# Shaping a helical minibinder to a DUF6953 protein

The surface that the binder covers on its target, a DUF6953 family protein from Ralstonia, is a patchwork of helix, strand and loop. Acidic side chains are scattered across it, with tyrosines, a valine and an arginine among them. The 68-residue minibinder lays its first helix along this surface, while its second helix reaches in from alongside.

Target sequence: METADTTARWMLGQLERDDCLYQDDVVDWLIKAKAENLLRENSDGNLVVGRHVLDAFRAITETTVVWVKPDRYWRWRVKEDEPGRDARGY

Starting binder sequence: NRARRELRKIRIRRIFRRLLYHLHLAVVRLLARAGGNPELRRQIERIQERIRDFLKRLQSEMLRAADQ

Modelled complex:
């Protein structure tokens, strides 16, 4: 059974493996894990990762991970990133 | 067959996802090197958008071809 915390740890594991994690892959994994309660529908009607998962992921990644909004993926922070960016997911 | 078509599409999506990741990272580094030069920054951003658009169009065409 998946929770926000187990999902966030899975997400970190994927990011450690691939350096890049697309939100659509997290959504797909949660559907396959029968954890749609951890998803939400955005204003466009698309399934996205729910707030509790995003908050858990931000808590364990702090400033080391950034959200790339136009392409909807997470990657490791580099020194060239603007300060204050984090893994917000929105 | 259907399974083979789906595998080709998965591979195509993976390639383009890696390309978009590398593009964004390269742009972040280029913008840092452009500093406060507004014309160079606008040029980098325009080139990024053209490359992104090209990659998305190419991905769509390759996905259509793989679905045949």

All structures here are modelled, and the effect of each substitution is deduced from a computed assessment of the interface, with nothing measured. Each candidate is made from the best design so far, the incumbent, and compared with it. Substitutions always refer to the binder.

## Around the target's aspartates

The first candidate is Leu20Ser + Arg52Ile. The binder's Leu20 rests against target Asp71, while its Arg52 forms a salt bridge with that aspartate and a hydrogen bond to the backbone of target Pro70. This variant is predicted to bind less strongly. The serine only grazes target Tyr22 and Asp71, and the isoleucine makes no lasting contact. Losing the salt bridge is a plausible cause, though the paired changes cannot be separated.

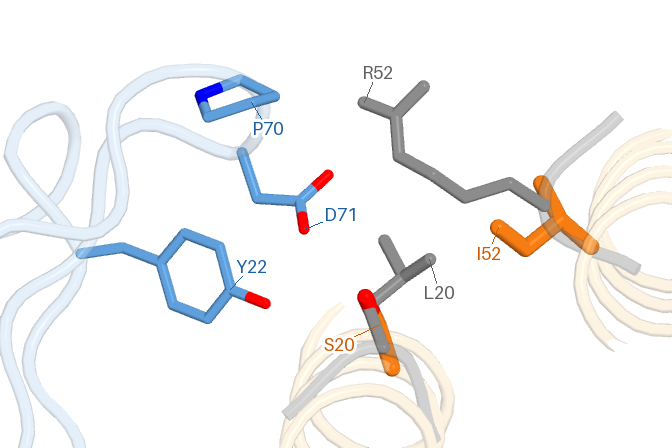
Leu20Ser + Arg52Ile beside target Tyr22, Pro70 and Asp71, with old side chains in gray, new ones in orange and target residues in blue. Here and below, any dashes link polar atoms that lie close in one sampled model; the discussion ignores those that don't recur across predictions.

Arg17Met replaces an arginine that lies against target Tyr22, shares a backbone hydrogen bond with it, and pairs with target Asp24 and Asp25. The substitution is expected to render the binder far less potent at binding than the incumbent. Methionine touches target Asp18, Cys20 and Tyr22, but the hydrogen bond and salt bridges are gone, and the binder's Leu20 and Arg52 lose contacts too. Nonpolar contact seems a poor exchange for a positive charge here.

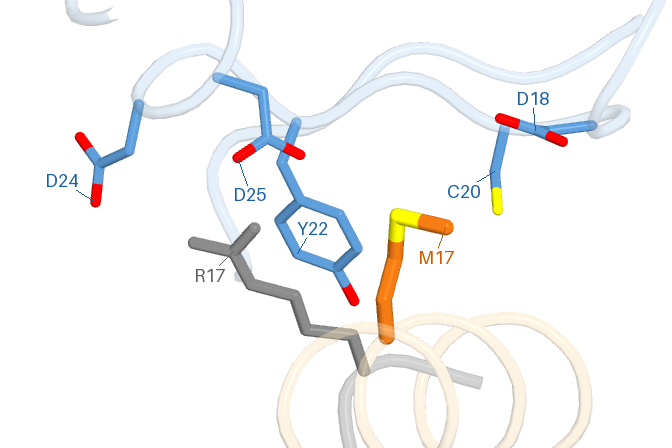
Arg17Met with target Asp18, Cys20, Tyr22, Asp24 and Asp25.

Arg52Leu changes only the arginine that holds target Pro70 and Asp71. The variant's modelled engagement with the target fades sharply. Leucine finds no stable partner, and the binder's His24 shifts from target Val68 to Asp71 as its Leu20 lets go of that aspartate. The histidine's new hydrogen bond apparently cannot replace the lost ion pair.

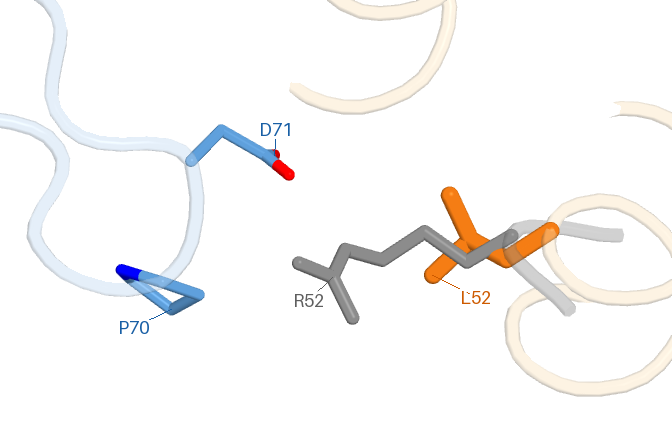
Arg52Leu with target Pro70 and Asp71.

Arg52Met puts a longer, more flexible neutral chain in place of the same link to target Pro70 and Asp71. The predicted outcome for engagement is a large loss. Methionine only brushes target Asp71, and the binder's Leu20 again loses its contact. Together with the leucine result, this suggests that reach and flexibility are of little use at position 52 without charge.

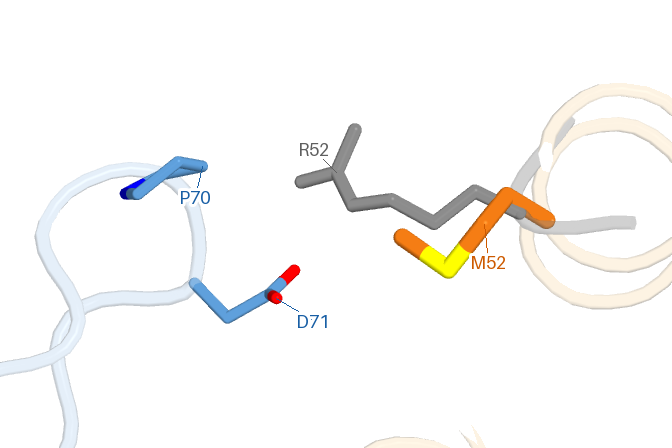
Arg52Met with target Pro70 and Asp71.

Leu20Val + Leu25Met alters one leucine next to target Asp71 and another that leans on target Arg75 and Val78. The variant is expected to bind more weakly. Both new side chains keep those partners, and the binder's His24 gains a hydrogen bond to target Tyr73. However, its Arg29 no longer nestles against target Glu80, and its Arg52 loses the bond to Pro70. Conservative changes may thus disturb a fit at a distance, though which one does so is unclear.

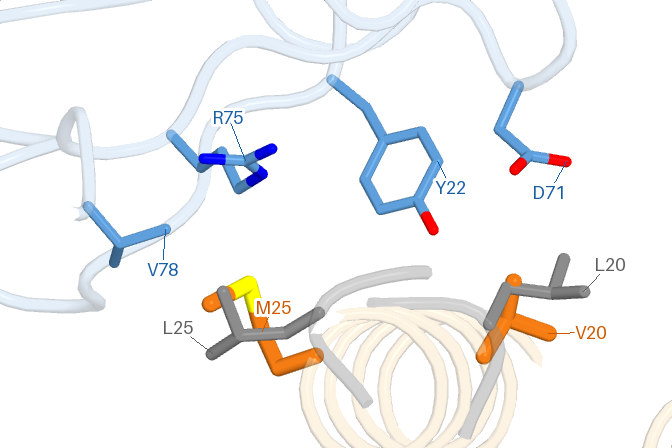
Leu20Val + Leu25Met with target Tyr22, Asp71, Arg75 and Val78.

## The strand surface and the binder's flanks

In His24Asp + Gln48Glu, the histidine being replaced touches target Val68, while the glutamine has no regular partner. The pair is predicted to make the binder more potent at binding, and this candidate becomes the incumbent.

The binder's new Asp24 sits against target Val68 and Tyr73, hydrogen bonds to the tyrosine, and forms salt bridges with target Arg75 and Arg88. Its Glu48 also pairs with Arg88, a loop residue that now meets the binder's Val27 and Val28. Satisfying these arginines plausibly outweighs what is given up, namely the binder's Leu25 contact with Val78 and its Arg52 bond to Pro70. Neither substitution can take the credit alone.

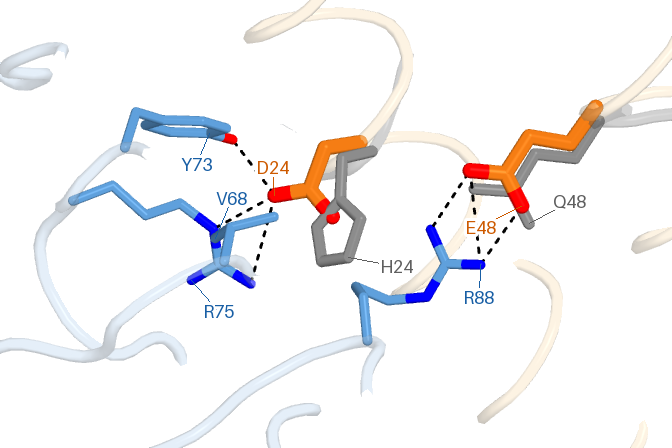
His24Asp + Gln48Glu with target Val68, Tyr73, Arg75 and Arg88.

Leu25Gln puts an amide where the leucine presses against target Arg75. Computed engagement with the target falls steeply. Glutamine merely skims target Arg75 and Val78, and the binder's Val28 loses touch with Arg88. An arginine has a hydrocarbon stem beneath its charged tip, which may explain why a nonpolar neighbor suits this spot.

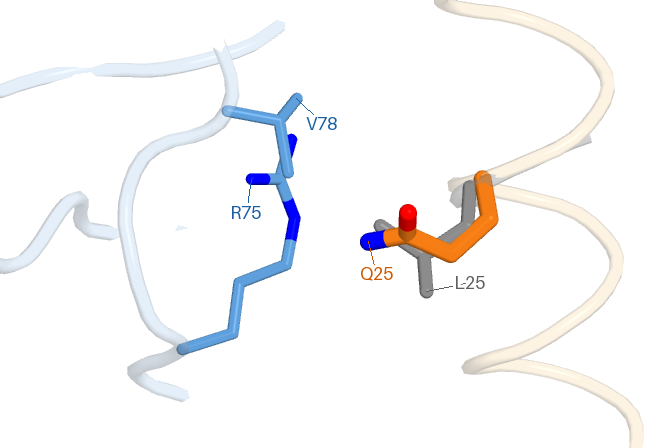
Leu25Gln with target Arg75 and Val78.

Arg17Val + Asp24Trp replaces the binder's arginine at target Tyr22, Asp24 and Asp25, together with its aspartate at target Val68, Tyr73, Arg75 and Arg88. The computed outcome is a large loss of engagement. The binder cannot be placed reliably, so no new contacts can be described. Removing charge pairing at both sites at once is a likely reason.

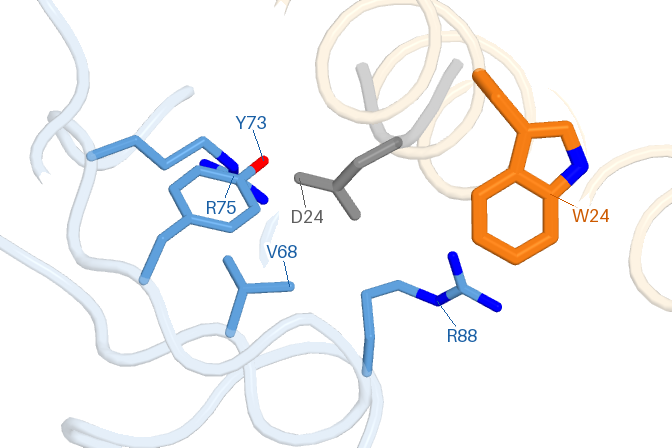
Asp24Trp, with the variant laid onto the earlier design's pose, near target Val68, Tyr73, Arg75 and Arg88.

Arg14Gln changes a first-helix residue that has no consistent contact with the target. The variant is predicted to bind about as strongly, and the incumbent stays. Glutamine is equally unattached, so this charge appears to be dispensable.

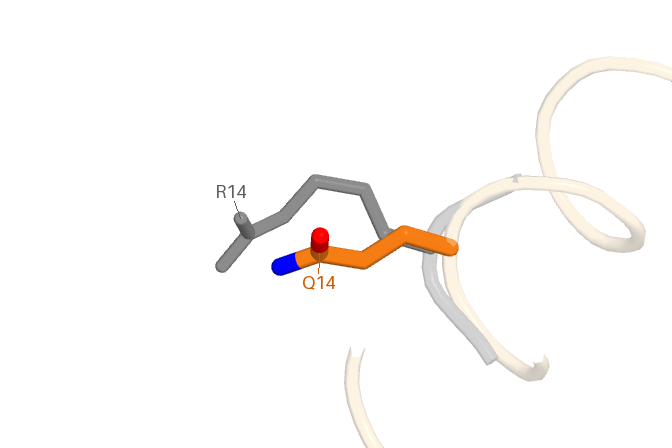
Arg14Gln, with no target residue close enough to be drawn.

Asp24Trp + Leu25Glu exchanges the aspartate that pairs with target Arg75 and Arg88, and the adjacent leucine that rests on Arg75. These substitutions are expected to leave the binder much less potent at binding. It adopts a different pose, in which neither new residue holds on to the target. Moving the negative charge one position along does not appear to preserve the site, although the tryptophan's bulk confounds that reading.

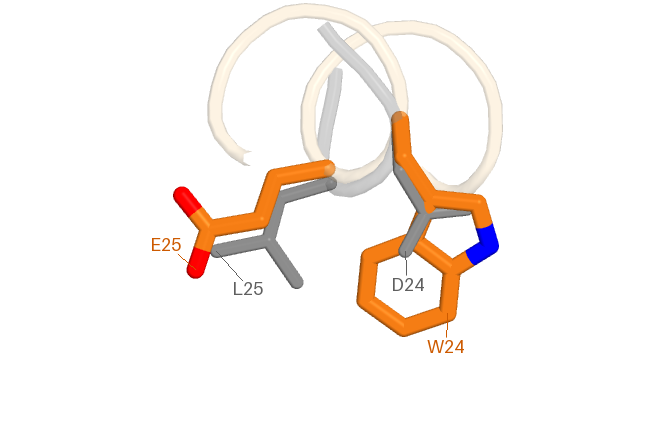
Asp24Trp + Leu25Glu, with the old binder laid onto the new pose and no target residue close enough to be drawn.

Ser60Ala alters a second-helix serine with no stable contact across the interface. Modelled engagement remains steady, and the substitution is not kept. Alanine makes no contact either, and although the binder's Leu25 regains target Val78, that brings no evident benefit.

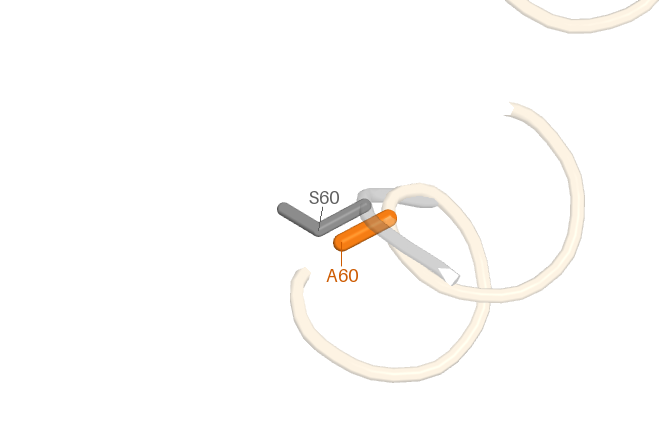
Ser60Ala, with no target residue close enough to be drawn.

Asp24Phe changes only the aspartate lodged among target Val68, Tyr73, Arg75 and Arg88. The predicted result is a severe loss of engagement, with no trustworthy placement of the binder. A phenyl ring offers neither the hydrogen bond nor the salt bridges, and it may be too large for the space. This isolates position 24 as sensitive in its own right.

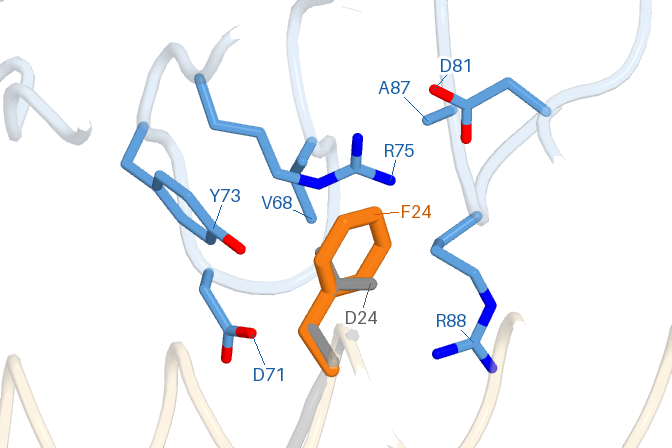
Asp24Phe, with the variant laid onto the earlier design's pose, near target Val68, Asp71, Tyr73, Arg75 and Arg88.

## Charges facing target Asp71 and Asp18

Arg52Lys modifies the residue that pairs with target Asp71 and now also lies near the like charge of target Arg88. The variant is predicted to bind more strongly, and it becomes the incumbent.

Lysine keeps the salt bridge and remains close to Arg88. Elsewhere, the binder's Arg14 pairs with target Asp18 and its Tyr21 gains a backbone hydrogen bond with target Tyr22, while its Leu20 leaves Asp71 and its Asp24 comes near that acid. The contacts do not clearly explain the gain. Perhaps a slimmer cation fits better here while supplying the charge that isoleucine, leucine and methionine lack.

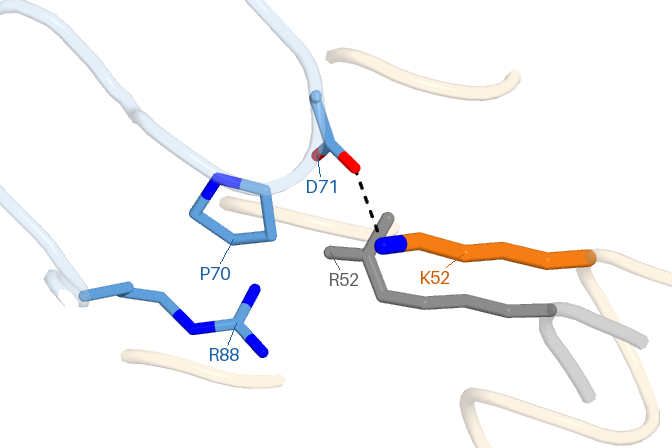
Arg52Lys with target Pro70, Asp71 and Arg88.

Arg14Gln returns in a new setting, since the arginine now has a salt bridge to target Asp18. The substitution is expected to leave the binder about equally potent at binding, and it is set aside. Glutamine forms no replacement contact. A salt bridge at the edge of an interface can be worth little, presumably because water serves both charges nearly as well.

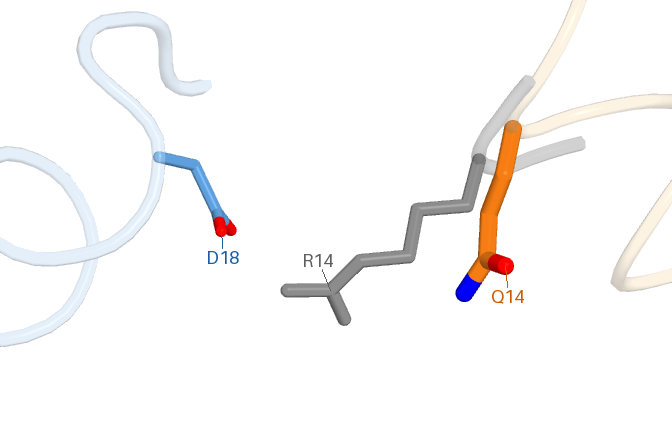
Arg14Gln with target Asp18.

Leu20Arg replaces a leucine that by now only grazes target Tyr22. Predicted engagement holds level, so the incumbent stands. The arginine forms a salt bridge with target Asp71, while the binder's Tyr21 loses its backbone hydrogen bond. Because the binder's Lys52 already pairs with that aspartate, another cation may add little.

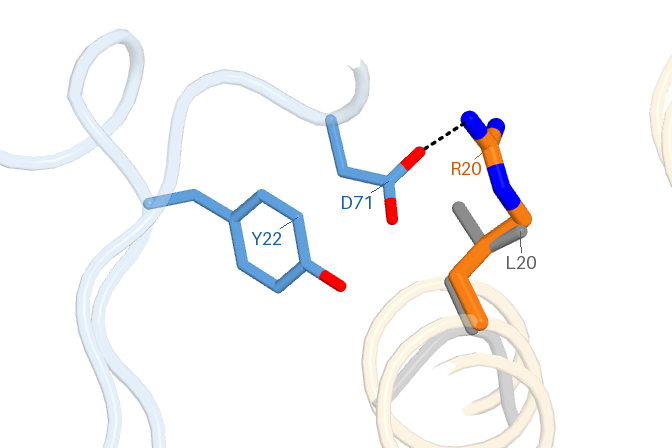
Leu20Arg with target Tyr22 and Asp71.

## Along the first helix and across to target Arg88

Arg17Asn + Asp24Tyr replaces the binder's arginine, currently engaged with target Tyr22 and Asp25, and its aspartate, engaged with target Val68, Tyr73, Arg75 and Arg88. The modelled outcome for engagement is a heavy loss, and no dependable pose emerges. Both new residues can form hydrogen bonds but neither is charged, which suggests that polarity alone cannot sustain both sites.

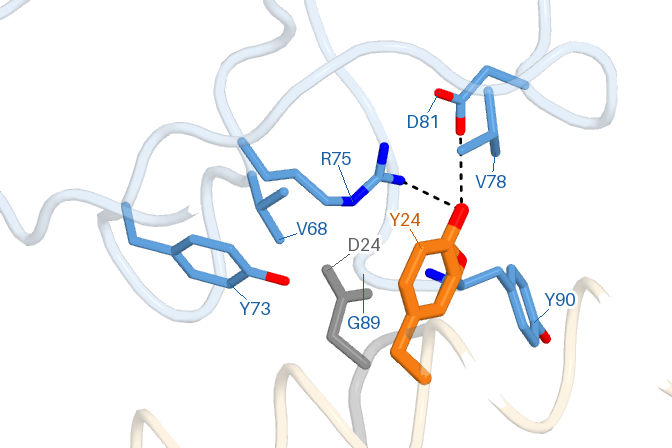
Asp24Tyr near target Val68, Tyr73, Arg75, Val78 and Asp81.

Leu25Ile swaps the leucine, at this point touching target Arg75 and Val78, for its isomer. The variant is expected to bind just about as strongly and is not carried forward. Isoleucine keeps both partners, although the binder's Tyr21 loses its backbone hydrogen bond. Set beside glutamine, this suggests that nonpolar character matters more here than exact branching.

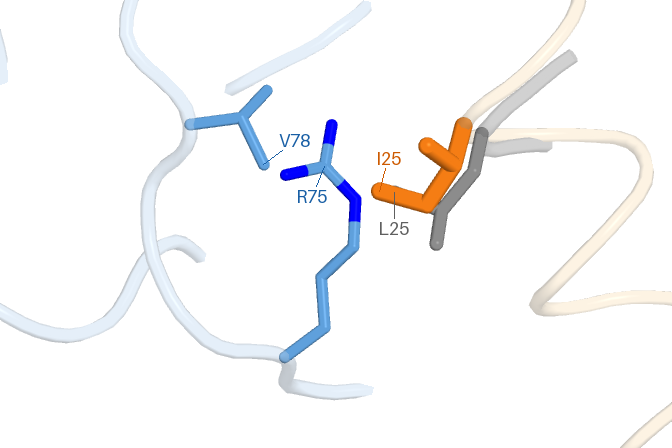
Leu25Ile with target Arg75 and Val78.

Val27Glu + Glu48Trp changes the valine that lies against target Arg88 and the glutamate that pairs with it, close to target Asp71. The combination is predicted to render the binder far less potent at binding. Neither new residue maintains contact with the target, and the binder's Asp24 loses its own bridge to Arg88. Its Tyr21 also loses the backbone hydrogen bond, while its Lys56 picks up target Asp71. The release of Arg88 is the likely cost, with blame for either substitution unresolved.

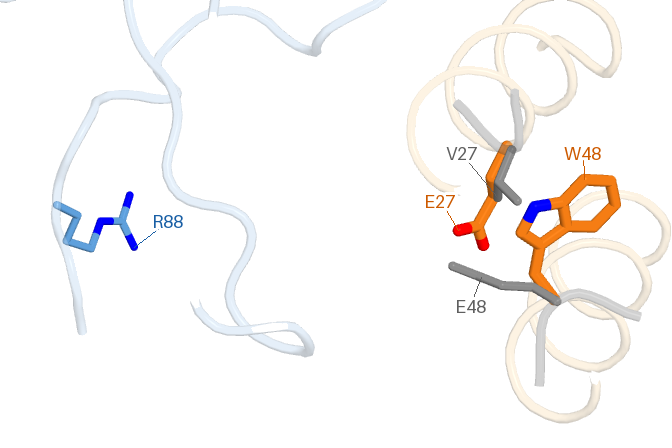
Val27Glu + Glu48Trp with target Arg88.

Arg17Lys changes the arginine that contacts target Tyr22 and pairs with target Asp25. Modelled engagement with the target intensifies, and this candidate becomes the incumbent. Lysine keeps the tyrosine contact and backbone hydrogen bond, and it bridges to target Asp24 as well as Asp25. The binder's Glu48 no longer sits close to target Asp71, though its Tyr21 gives up a backbone hydrogen bond. A compact charged tip may be easier to share between the neighboring aspartates.

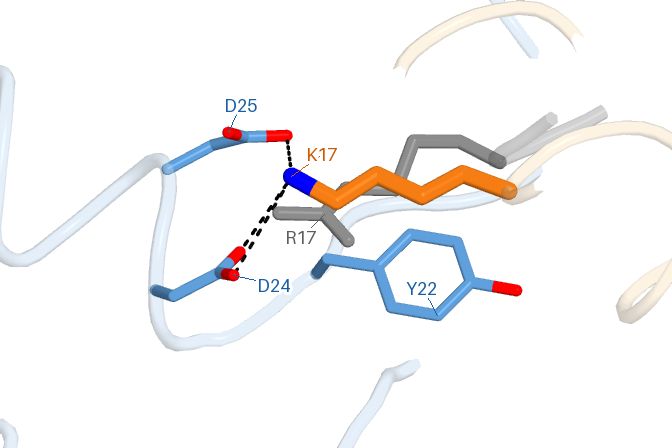
Arg17Lys with target Tyr22, Asp24 and Asp25.

## The assembled interface

The best design overall carries Arg17Lys + His24Asp + Gln48Glu + Arg52Lys. It is predicted to bind far better than the starting design, and its interface is modelled with confidence.

Final binder sequence: NRARRELRKIRIRRIFKRLLYHLDLAVVRLLARAGGNPELRRQIERIEERIKDFLKRLQSEMLRAADQ

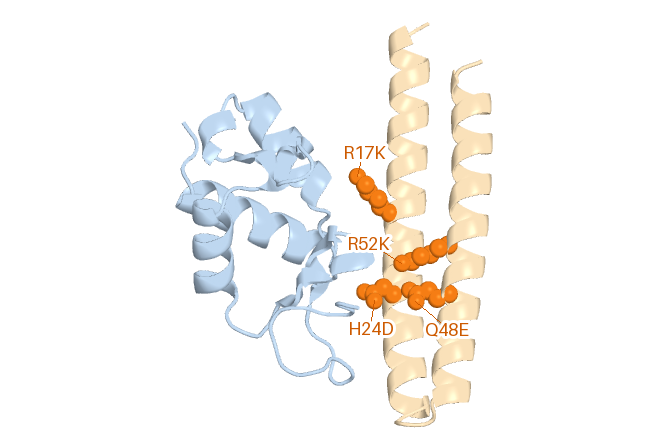
The whole final complex, with the target in pale blue, the binder in pale orange and the side chains that differ from the start as orange spheres.

## What this target wants

The predictions favor a binder whose charges complement the target site by site. Binder positions 17 and 52 want cations, with lysine preferred to arginine, the former position facing target Asp24 and Asp25 and the latter Asp71. Binder position 24 favors a small acid that reaches target Tyr73, Arg75 and Arg88, accompanied by glutamate at position 48.

Nonpolar contacts support these charges. The predictions favor leucine or isoleucine at binder position 25 against target Arg75, and the best design keeps Val27 and Val28 against target Arg88. The binder's Arg18, Tyr21, Arg29 and Ala32 also contact the target, but their preferences are untested. Positions 14 and 60 tolerate the changes tried, as position 20 does arginine, without predicted gain.

The predictions argue against neutral residues at binder positions 17 and 52, aromatic rings in place of its Asp24, polar residues at position 25, and changes that release target Arg88.